Scientist: The target is a putative XRE-family transcriptional regulator from Actinomycetes, possibly just one domain of it, and the binder is an antibody Fv.

Target: MAPPGIGRLIRLARQRRGLSQYQVADALASCSGNHCVDRNRVARWERGGRVPDPYWRHWLGLVLELPRGRLDQAARISYAQRDYYGRIRR

Starting binder: VH: EVQLVESGGGLVQPGGSLRLSCAASGFTFSSYGMSWVRQAPGKGPEWVANINQNGNYIHYVDSVKGRFTISRDNAKNSLYLQMNSLRAEDTAVYYCARRFYVGGLLEYWGQGTLVTVSS VL: DIQMTQSPSSLSASVGDRVTVTCRASEFIEFRLNWYQQKPGKAPKVLIYAASKLHSGVPSRFSGSGSGTDFTLTISSLQPEDFATYYCQQTYELPYTFGQGTKLEIK

The predicted pose of the binder on its target:
């Protein structure tokens, strides 16, 4: 079974812990002091619309109790998937 | 005002059982993960158990697995710790704590309840 | 398990002093380190989370620094209410473990 991209990793980690997307967004804002994150941004990360950058992977690791390395690996998988599908469409 | 009040501590012989309760008020209990933490006399705190908001994601420190059961009743705003097969090394003040969301930060603590296990 | 070692075990200081307490993790824990204050007969109270973030309502004289394995709590100008025992806690992996404490006493 192929390892998941970062969106699926975030969703699974959140759902396992019984958190809503609102709760994750609120935790990220509270932990970081950066309120440029809301439920919509978490939803977009989960469905693969955006890959969270290294700054948000830092705080996502704290909130979802995931090692930074797992998040970084999942981000690399997500980027690789986009490159593959981008080449197919050309 | 966040309030957490533990109860159910006492003196018990080795091999005995106790059930601890924690009554929560001043916040929406069902929105927060909870923990039990204990502190033996003269020692630092020791994390014992975690439970998430809906009770389906639970972890224990190895020394209590199979003997202790954490549970919650969100309708009663209550957290519980069932302690079986108690040992002398379980002697401590037991605190319930509200977690800062999901992480391991223990944001608010109760005043604790003393459990003494001795012959 | 990850062991947390605090130093010193105790120290004496005067009101107005700058005080530094250290905490060392036996393994890399990124920045996932919290500091707590405990007064006799009371439960611990959170001061700092994520190594350097001040919890709500905590006076600005408290600060935290460090990452990886070495962490520091600093009180810039000691006040009478700061005499207590201080604990660090790692939350990088289960079981979450605490240091043995640093007792800060009035000189």
């Amino acid at each position: 079974m192929a390892p998941p991209g970062i969106g699926r990793l975030i969703r699974l980690a959140r759902q396992r812990r019984g958190l809503s997307q609102y709760q994750v967004a609120d935790a990220l804002a509270s932990c970081s002091g950066n309120h440029c994150v809301d439920r919509n941004r978490v939803a977009r990360w989960e469905r693969g619309g955006r890959v969270p950058d290294p700054y948000w992977r830092h705080w996502l690791g704290l909130v979802l109790e995931l090692p930074r390395g797992r998040l970084d690996q999942a981000a690399r998988i997500s980027y690789a998937q986009r490159d593959y599908y981008g080449r197919i469409r050309r | 005002e966040v309030q957490l009040v533990e109860s159910g501590g006492g003196l018990v012989q080795p091999g005995g059982s106790l059930r601890l309760s924690c009554a929560a008020s001043g916040f929406t209990f069902s929105s927060y993960g909870m923990s039990w933490v204990r502190q033996a006399p003269g020692k630092g705190p020791e994390w014992v158990a975690n439970i998430n908001q809906n009770g389906n994601y639970i972890h224990y420190v190895d020394s209590v697995k199979g003997r202790f059961t954490i549970s919650r009743d969100n309708a009663k705003n209550s957290l519980y710790l069932q302690m079986n097969s108690l040992r002398a090394e379980d002697t401590a003040v037991y605190y319930c704590a509200r977690r800062f969301y999901v992480g391991g930060l223990l944001e608010y603590w109760g005043q604790g309840t003393l459990v003494t296990v001795s012959s | 398990d990850i062991q947390m070692t605090q130093s010193p075990s105790s120290l004496s200081a005067s009101v107005g002093d700058r005080v530094t307490v250290t905490c060392r993790a036996s393994e890399f824990i990124e920045f996932r380190l919290n500091w707590y204050q405990q007064k006799p007969g009371k439960a611990p109270k959170v001061l700092i989370y994520a190594a350097s973030k001040l919890h709500s309502g905590v006076p600005s004289r408290f600060s935290g620094s460090g990452s990886g394995t070495d962490f520091t709590l600093t009180i810039s100008s000691l006040q009478p209410e700061d005499f207590a025992t201080y604990y660090c806690q790692q939350t990088y992996e289960l079981p979450y473990t605490f240091g043995q404490g640093t007792k800060l006493e009035i000189k």

Where is the site?

Colleague: It is mostly helical, spanning parts of target R16 to G33 and H58 to R68. Numbering is sequential along each chain. Binder residues carry HC or LC, for heavy or light chain, and unlabelled residues are the target's. All structures and binding effects here are computed, not measured.

Scientist: I'm curious whether HC N54A with LC R32Q holds the target more firmly than our template, the starting binder.

Colleague: No, far less firmly in the prediction. HC N54 only grazes G18, whereas LC R32 hydrogen-bonds to the G61 and L66 backbones and rests against G61 and L62. The mutant cannot be placed reliably, so its contacts are unknown.

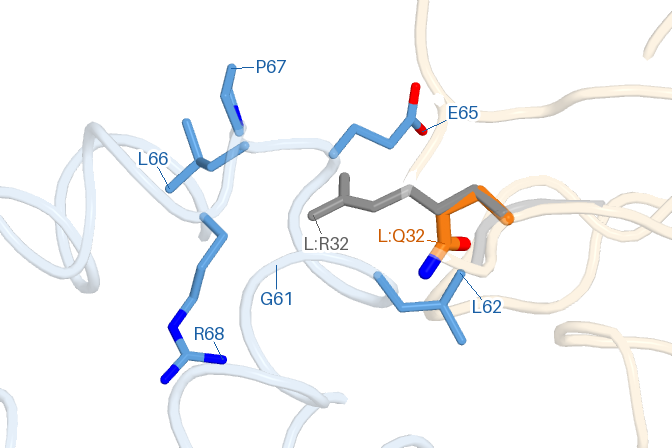
LC R32Q near target G61 and L66, with the old side chain gray, the new orange and target residues blue. These views use one predicted model apiece and draw its polar contacts as dashes; some don't hold up in repeat predictions, and the text doesn't count them.

Scientist: Would HC N52G with HC N54F be worth keeping?

Colleague: No, predicted binding declines. Glycine loses HC N52's packing and backbone hydrogen bond with R17, while phenylalanine settles against G18, apparently a poor exchange.

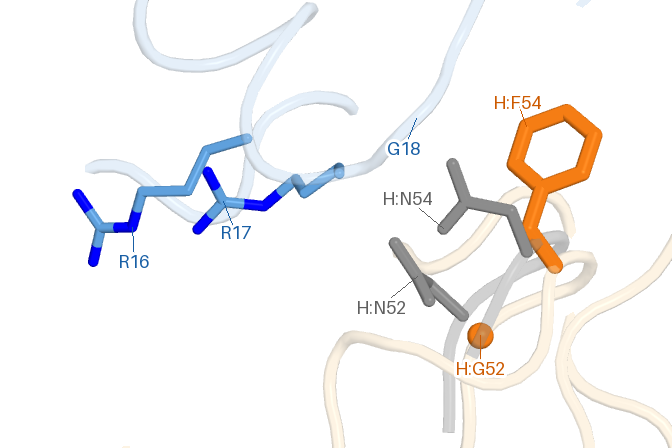
HC N52G and HC N54F beside target R16, R17 and G18.

Scientist: Characterise the effect of HC V102R with LC Y49M.

Colleague: Very unfavourable: modelled binding suffers badly. HC V102 contacts L19, while arginine merely brushes A27, L62 and V63, nonpolar surroundings that probably suit a charge poorly. Methionine still meets C31 but lacks LC Y49's hydrogen bonds to the S30 and C31 backbones.

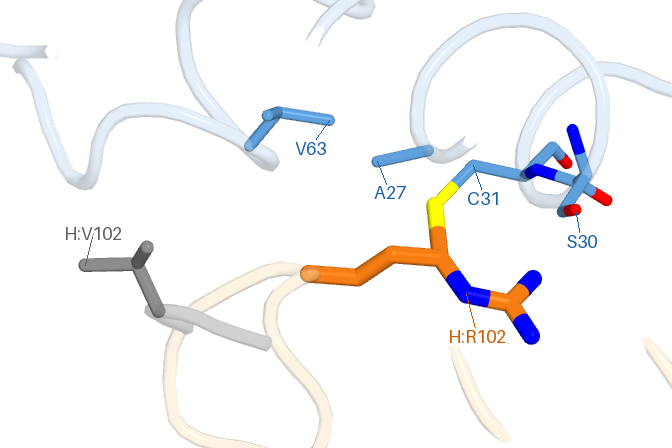
HC V102R with target A27, S30, C31 and V63.

Scientist: Is HC Q53L with LC K53R deleterious?

Colleague: No, it is predicted to be advantageous, and becomes the template. Leucine sits against G18, which glutamine only skims. Arginine keeps lysine's W59 contact and bond to the S32 backbone, adding one to the C31 backbone. HC Y101 also gains contact with Q23. Either mutation could be responsible.

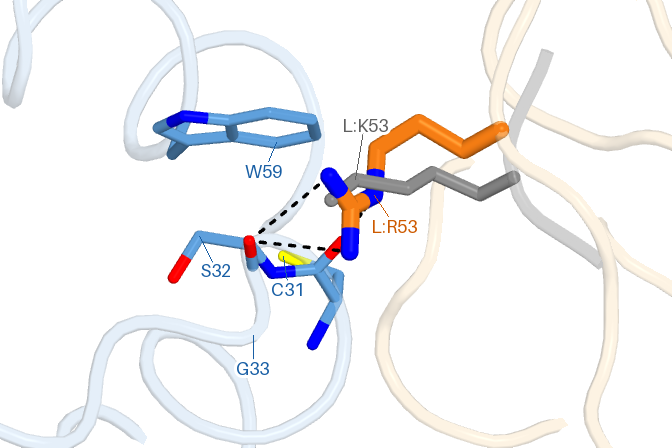
LC K53R with target C31, S32 and W59.

Scientist: Does LC R32F reduce affinity?

Colleague: Yes, predicted affinity falls sharply, and no dependable binding arrangement emerges. Phenylalanine's ring cannot donate arginine's hydrogen bonds to the G61 and L66 backbones, which suggests they anchor the binder.

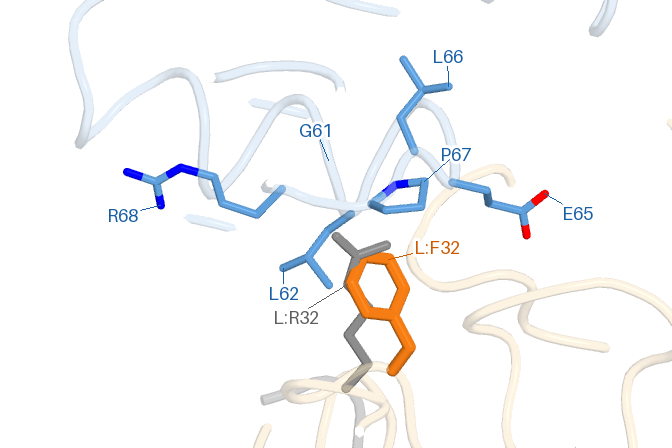
LC R32F with target G61, L62 and L66.

Scientist: Does HC Y101H with LC R32M bind more firmly than the template?

Colleague: No, it is computed to bind much less firmly, with no trustworthy placement. In the template, HC Y101 lies against L19, Q23 and A27. Histidine offers less surface, and methionine cannot reproduce LC R32's backbone bonds, so both may contribute.

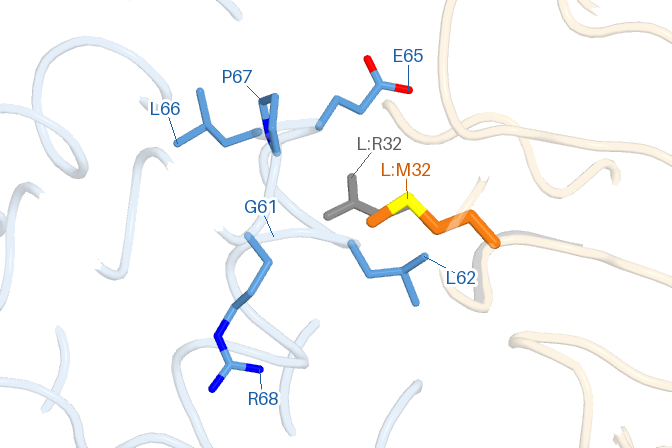
LC R32M with target G61, L62 and L66.

Scientist: If HC V102A were adopted, would it be worth keeping?

Colleague: Yes, predicted binding improves, making this the template. Valine contacts C31 and L62 in the preceding template, while alanine meets R17 and L19. A smaller side chain may let CDR-H3 seat more comfortably.

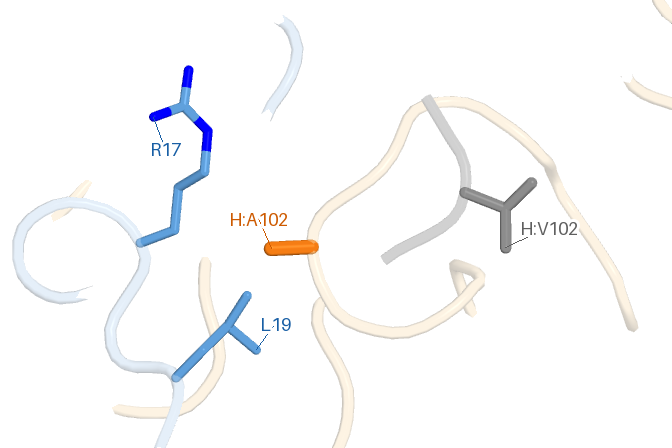
HC V102A with target R17 and L19.

Scientist: How would you characterise LC Y49N with LC Y96R?

Colleague: Strongly unfavourable in the model. Asparagine hardly reaches C31, losing the framework tyrosine's hydrogen bonding. Arginine turns LC Y96's hydrogen bond with E65 into a salt bridge, and contacts appear at V63 and P67. That seemingly cannot offset the losses, which include HC Y101's bond to D26 and LC R53's to S32.

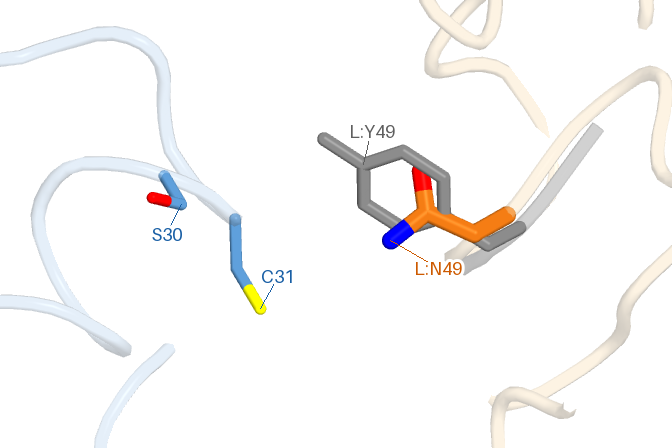
LC Y49N with target S30 and C31.

Scientist: Is HC N52Y with HC R99K harmful to binding?

Colleague: No, the pair is predicted to help, and joins the template. Tyrosine keeps asparagine's R17 contact while also touching and hydrogen-bonding to E65. Lysine forms a salt bridge with E65, whereas arginine has no consistent contact in the preceding template. Elsewhere, HC S31 bonds to Q23, HC L53 bonds backbone to backbone with R17, and LC Y92 meets P67.

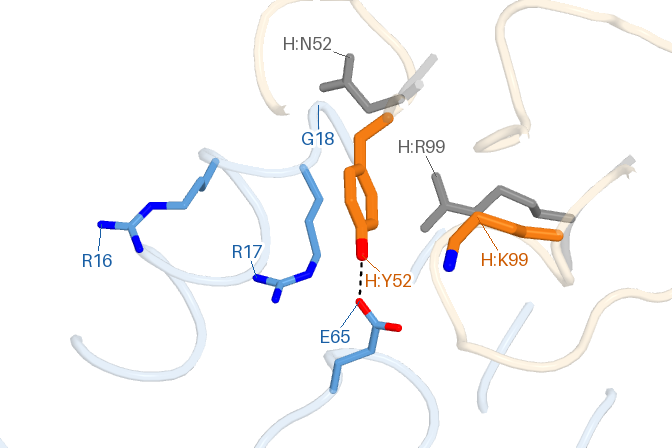
HC N52Y and HC R99K with target R17 and E65.

Scientist: Does HC Y52N with LC R32F lower affinity?

Colleague: Yes, expected affinity drops steeply, and the mutant's position is uncertain. The pair removes HC Y52's hydroxyl, bonded to E65, and LC R32's guanidinium, bonded to G61 and L66, probably loosening two footholds together.

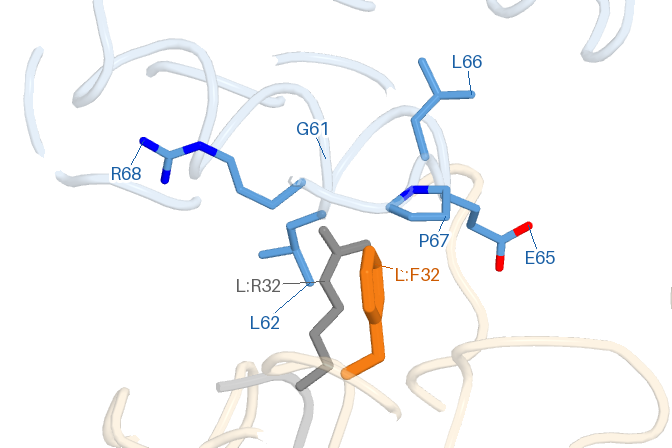
LC R32F with target G61, E65 and L66.

Scientist: I wonder whether LC F31M leaves the target bound more firmly.

Colleague: No, about as firmly in the prediction, so the template stands. Methionine lies against H58 and L62 just as phenylalanine does, suggesting a ring is optional here.

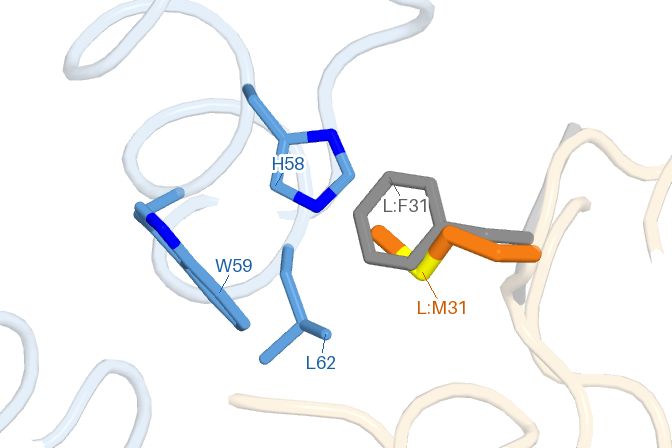
LC F31M with target H58, W59 and L62.

Scientist: Would LC F31H be worth adopting?

Colleague: Not especially; computed binding barely changes. Histidine retains the H58 contact and gives up L62, which appears dispensable for this position.

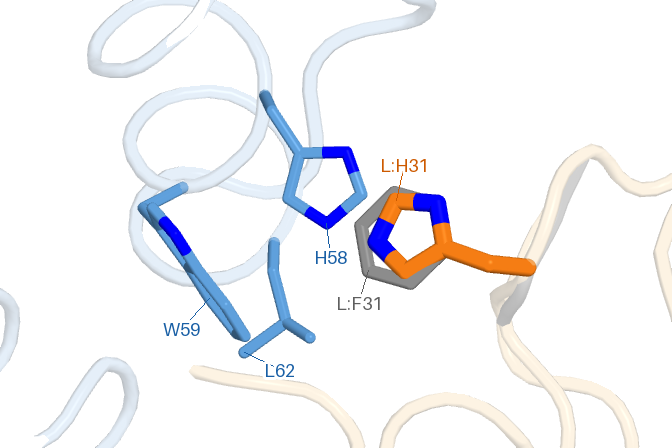
LC F31H with target H58, W59 and L62.

Scientist: Characterise the effect of HC L53V.

Colleague: Unfavourable: predicted binding suffers. Valine still touches G18 but loses leucine's L19 contact and backbone bond with R17. HC Y52's packing against E65 and LC Y92's against P67 also go. Valine may be too short or awkwardly branched.

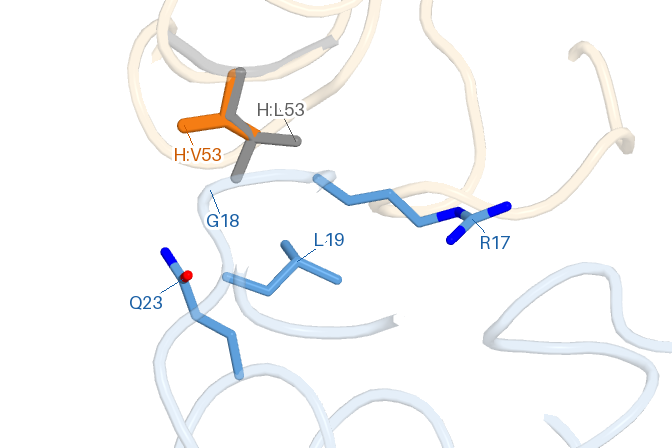
HC L53V with target R17, G18 and L19.

Scientist: Is HC S31Y with HC Y52N deleterious?

Colleague: Yes, in the model. The new tyrosine only brushes Q23, where serine makes a hydrogen bond. Asparagine loses E65 and scarcely reaches R17, and HC L53's backbone bond disappears too.

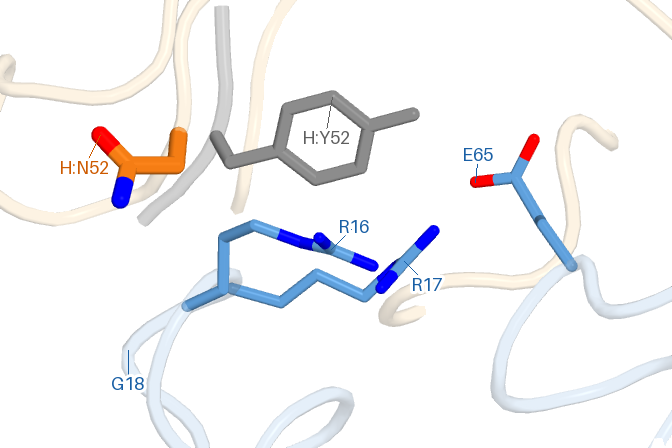
HC Y52N with target R16, R17 and E65.

Scientist: Does HC L53I reduce affinity?

Colleague: Yes, it is predicted to. Isoleucine preserves the G18 and L19 contacts, yet the backbone bond with R17 goes, as does HC Y52's packing against E65. Like valine, it branches next to the backbone, which may disturb how CDR-H2 sits.

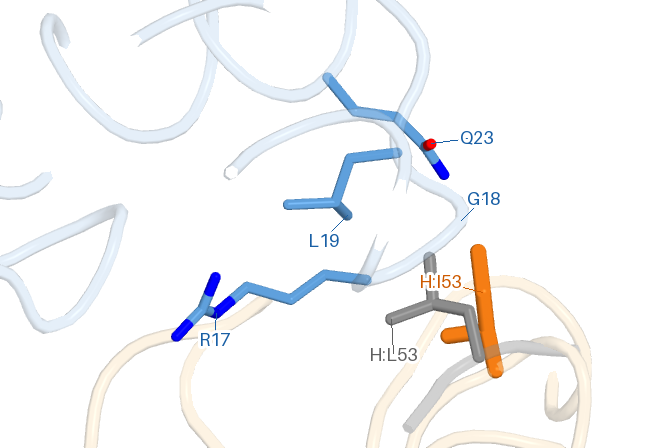
HC L53I with target R17, G18 and L19.

Scientist: Does HC Y52H with LC F31Y hold the target more firmly?

Colleague: No, far less firmly by prediction. Histidine bonds to the R17 backbone but loses E65. The new tyrosine keeps phenylalanine's contacts and adds bonds to the H58 and L62 backbones. Meanwhile HC L53 loses its backbone bond, and CDR-H3 loses packing at A27 and L19, so the additions apparently come with a poorer overall fit.

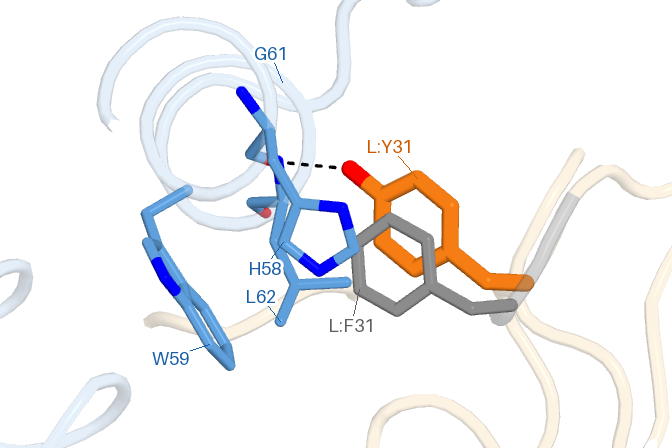
LC F31Y with target H58, G61 and L62.

Scientist: Would HC Y52I be worth keeping?

Colleague: No, modelled binding declines greatly. Isoleucine still meets R17 but loses E65, while the HC S31 and HC L53 hydrogen bonds vanish. This single mutation suggests that the tyrosine also supports other contacts.

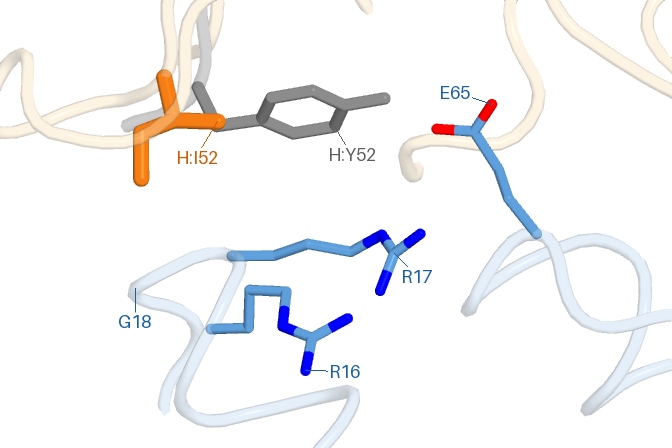
HC Y52I with target R17, G18 and E65.

Scientist: Which design comes out best?

Colleague: The one carrying HC N52Y, HC Q53L, HC R99K, HC V102A and LC K53R. It is predicted to bind far better than the start, with a confidently modelled interface.

Final binder: VH: EVQLVESGGGLVQPGGSLRLSCAASGFTFSSYGMSWVRQAPGKGPEWVANIYLNGNYIHYVDSVKGRFTISRDNAKNSLYLQMNSLRAEDTAVYYCARKFYAGGLLEYWGQGTLVTVSS VL: DIQMTQSPSSLSASVGDRVTVTCRASEFIEFRLNWYQQKPGKAPKVLIYAASRLHSGVPSRFSGSGSGTDFTLTISSLQPEDFATYYCQQTYELPYTFGQGTKLEIK

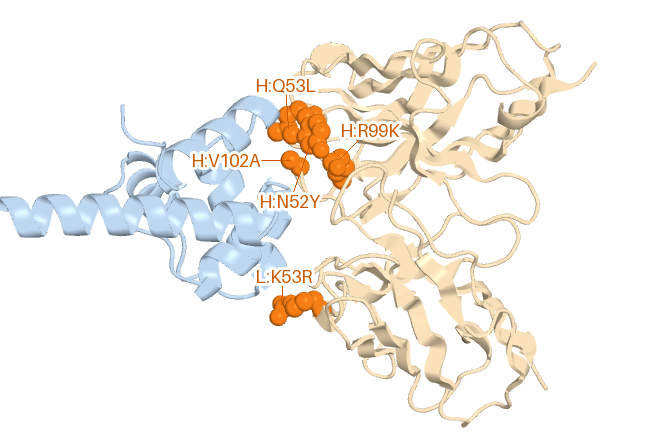
The final complex, with the target pale blue, the binder pale orange and mutated side chains as orange spheres.

Scientist: What does this target want from a binder?

Colleague: The predictions favour hydrogen-bond donors facing its exposed backbone: LC R32 at G61 and L66, LC Y49 at C31, and LC R53 at C31 and S32. They favour surrounding the acidic E65 with hydroxyls from HC Y52 and LC Y96 and a positive charge from HC K99. Leucine suits HC 53, and small alanine suits HC 102. The aromatic HC F100 and HC Y101 cover the helix from D26 to C31, though neither is tested alone, while LC 31 tolerates phenylalanine, methionine or histidine.

They argue against replacing LC R32 or HC Y52, and against beta-branched residues at HC 53. Replacing LC Y49, or putting arginine at HC 102 or LC 96, also looks risky, although that evidence comes only from paired mutations.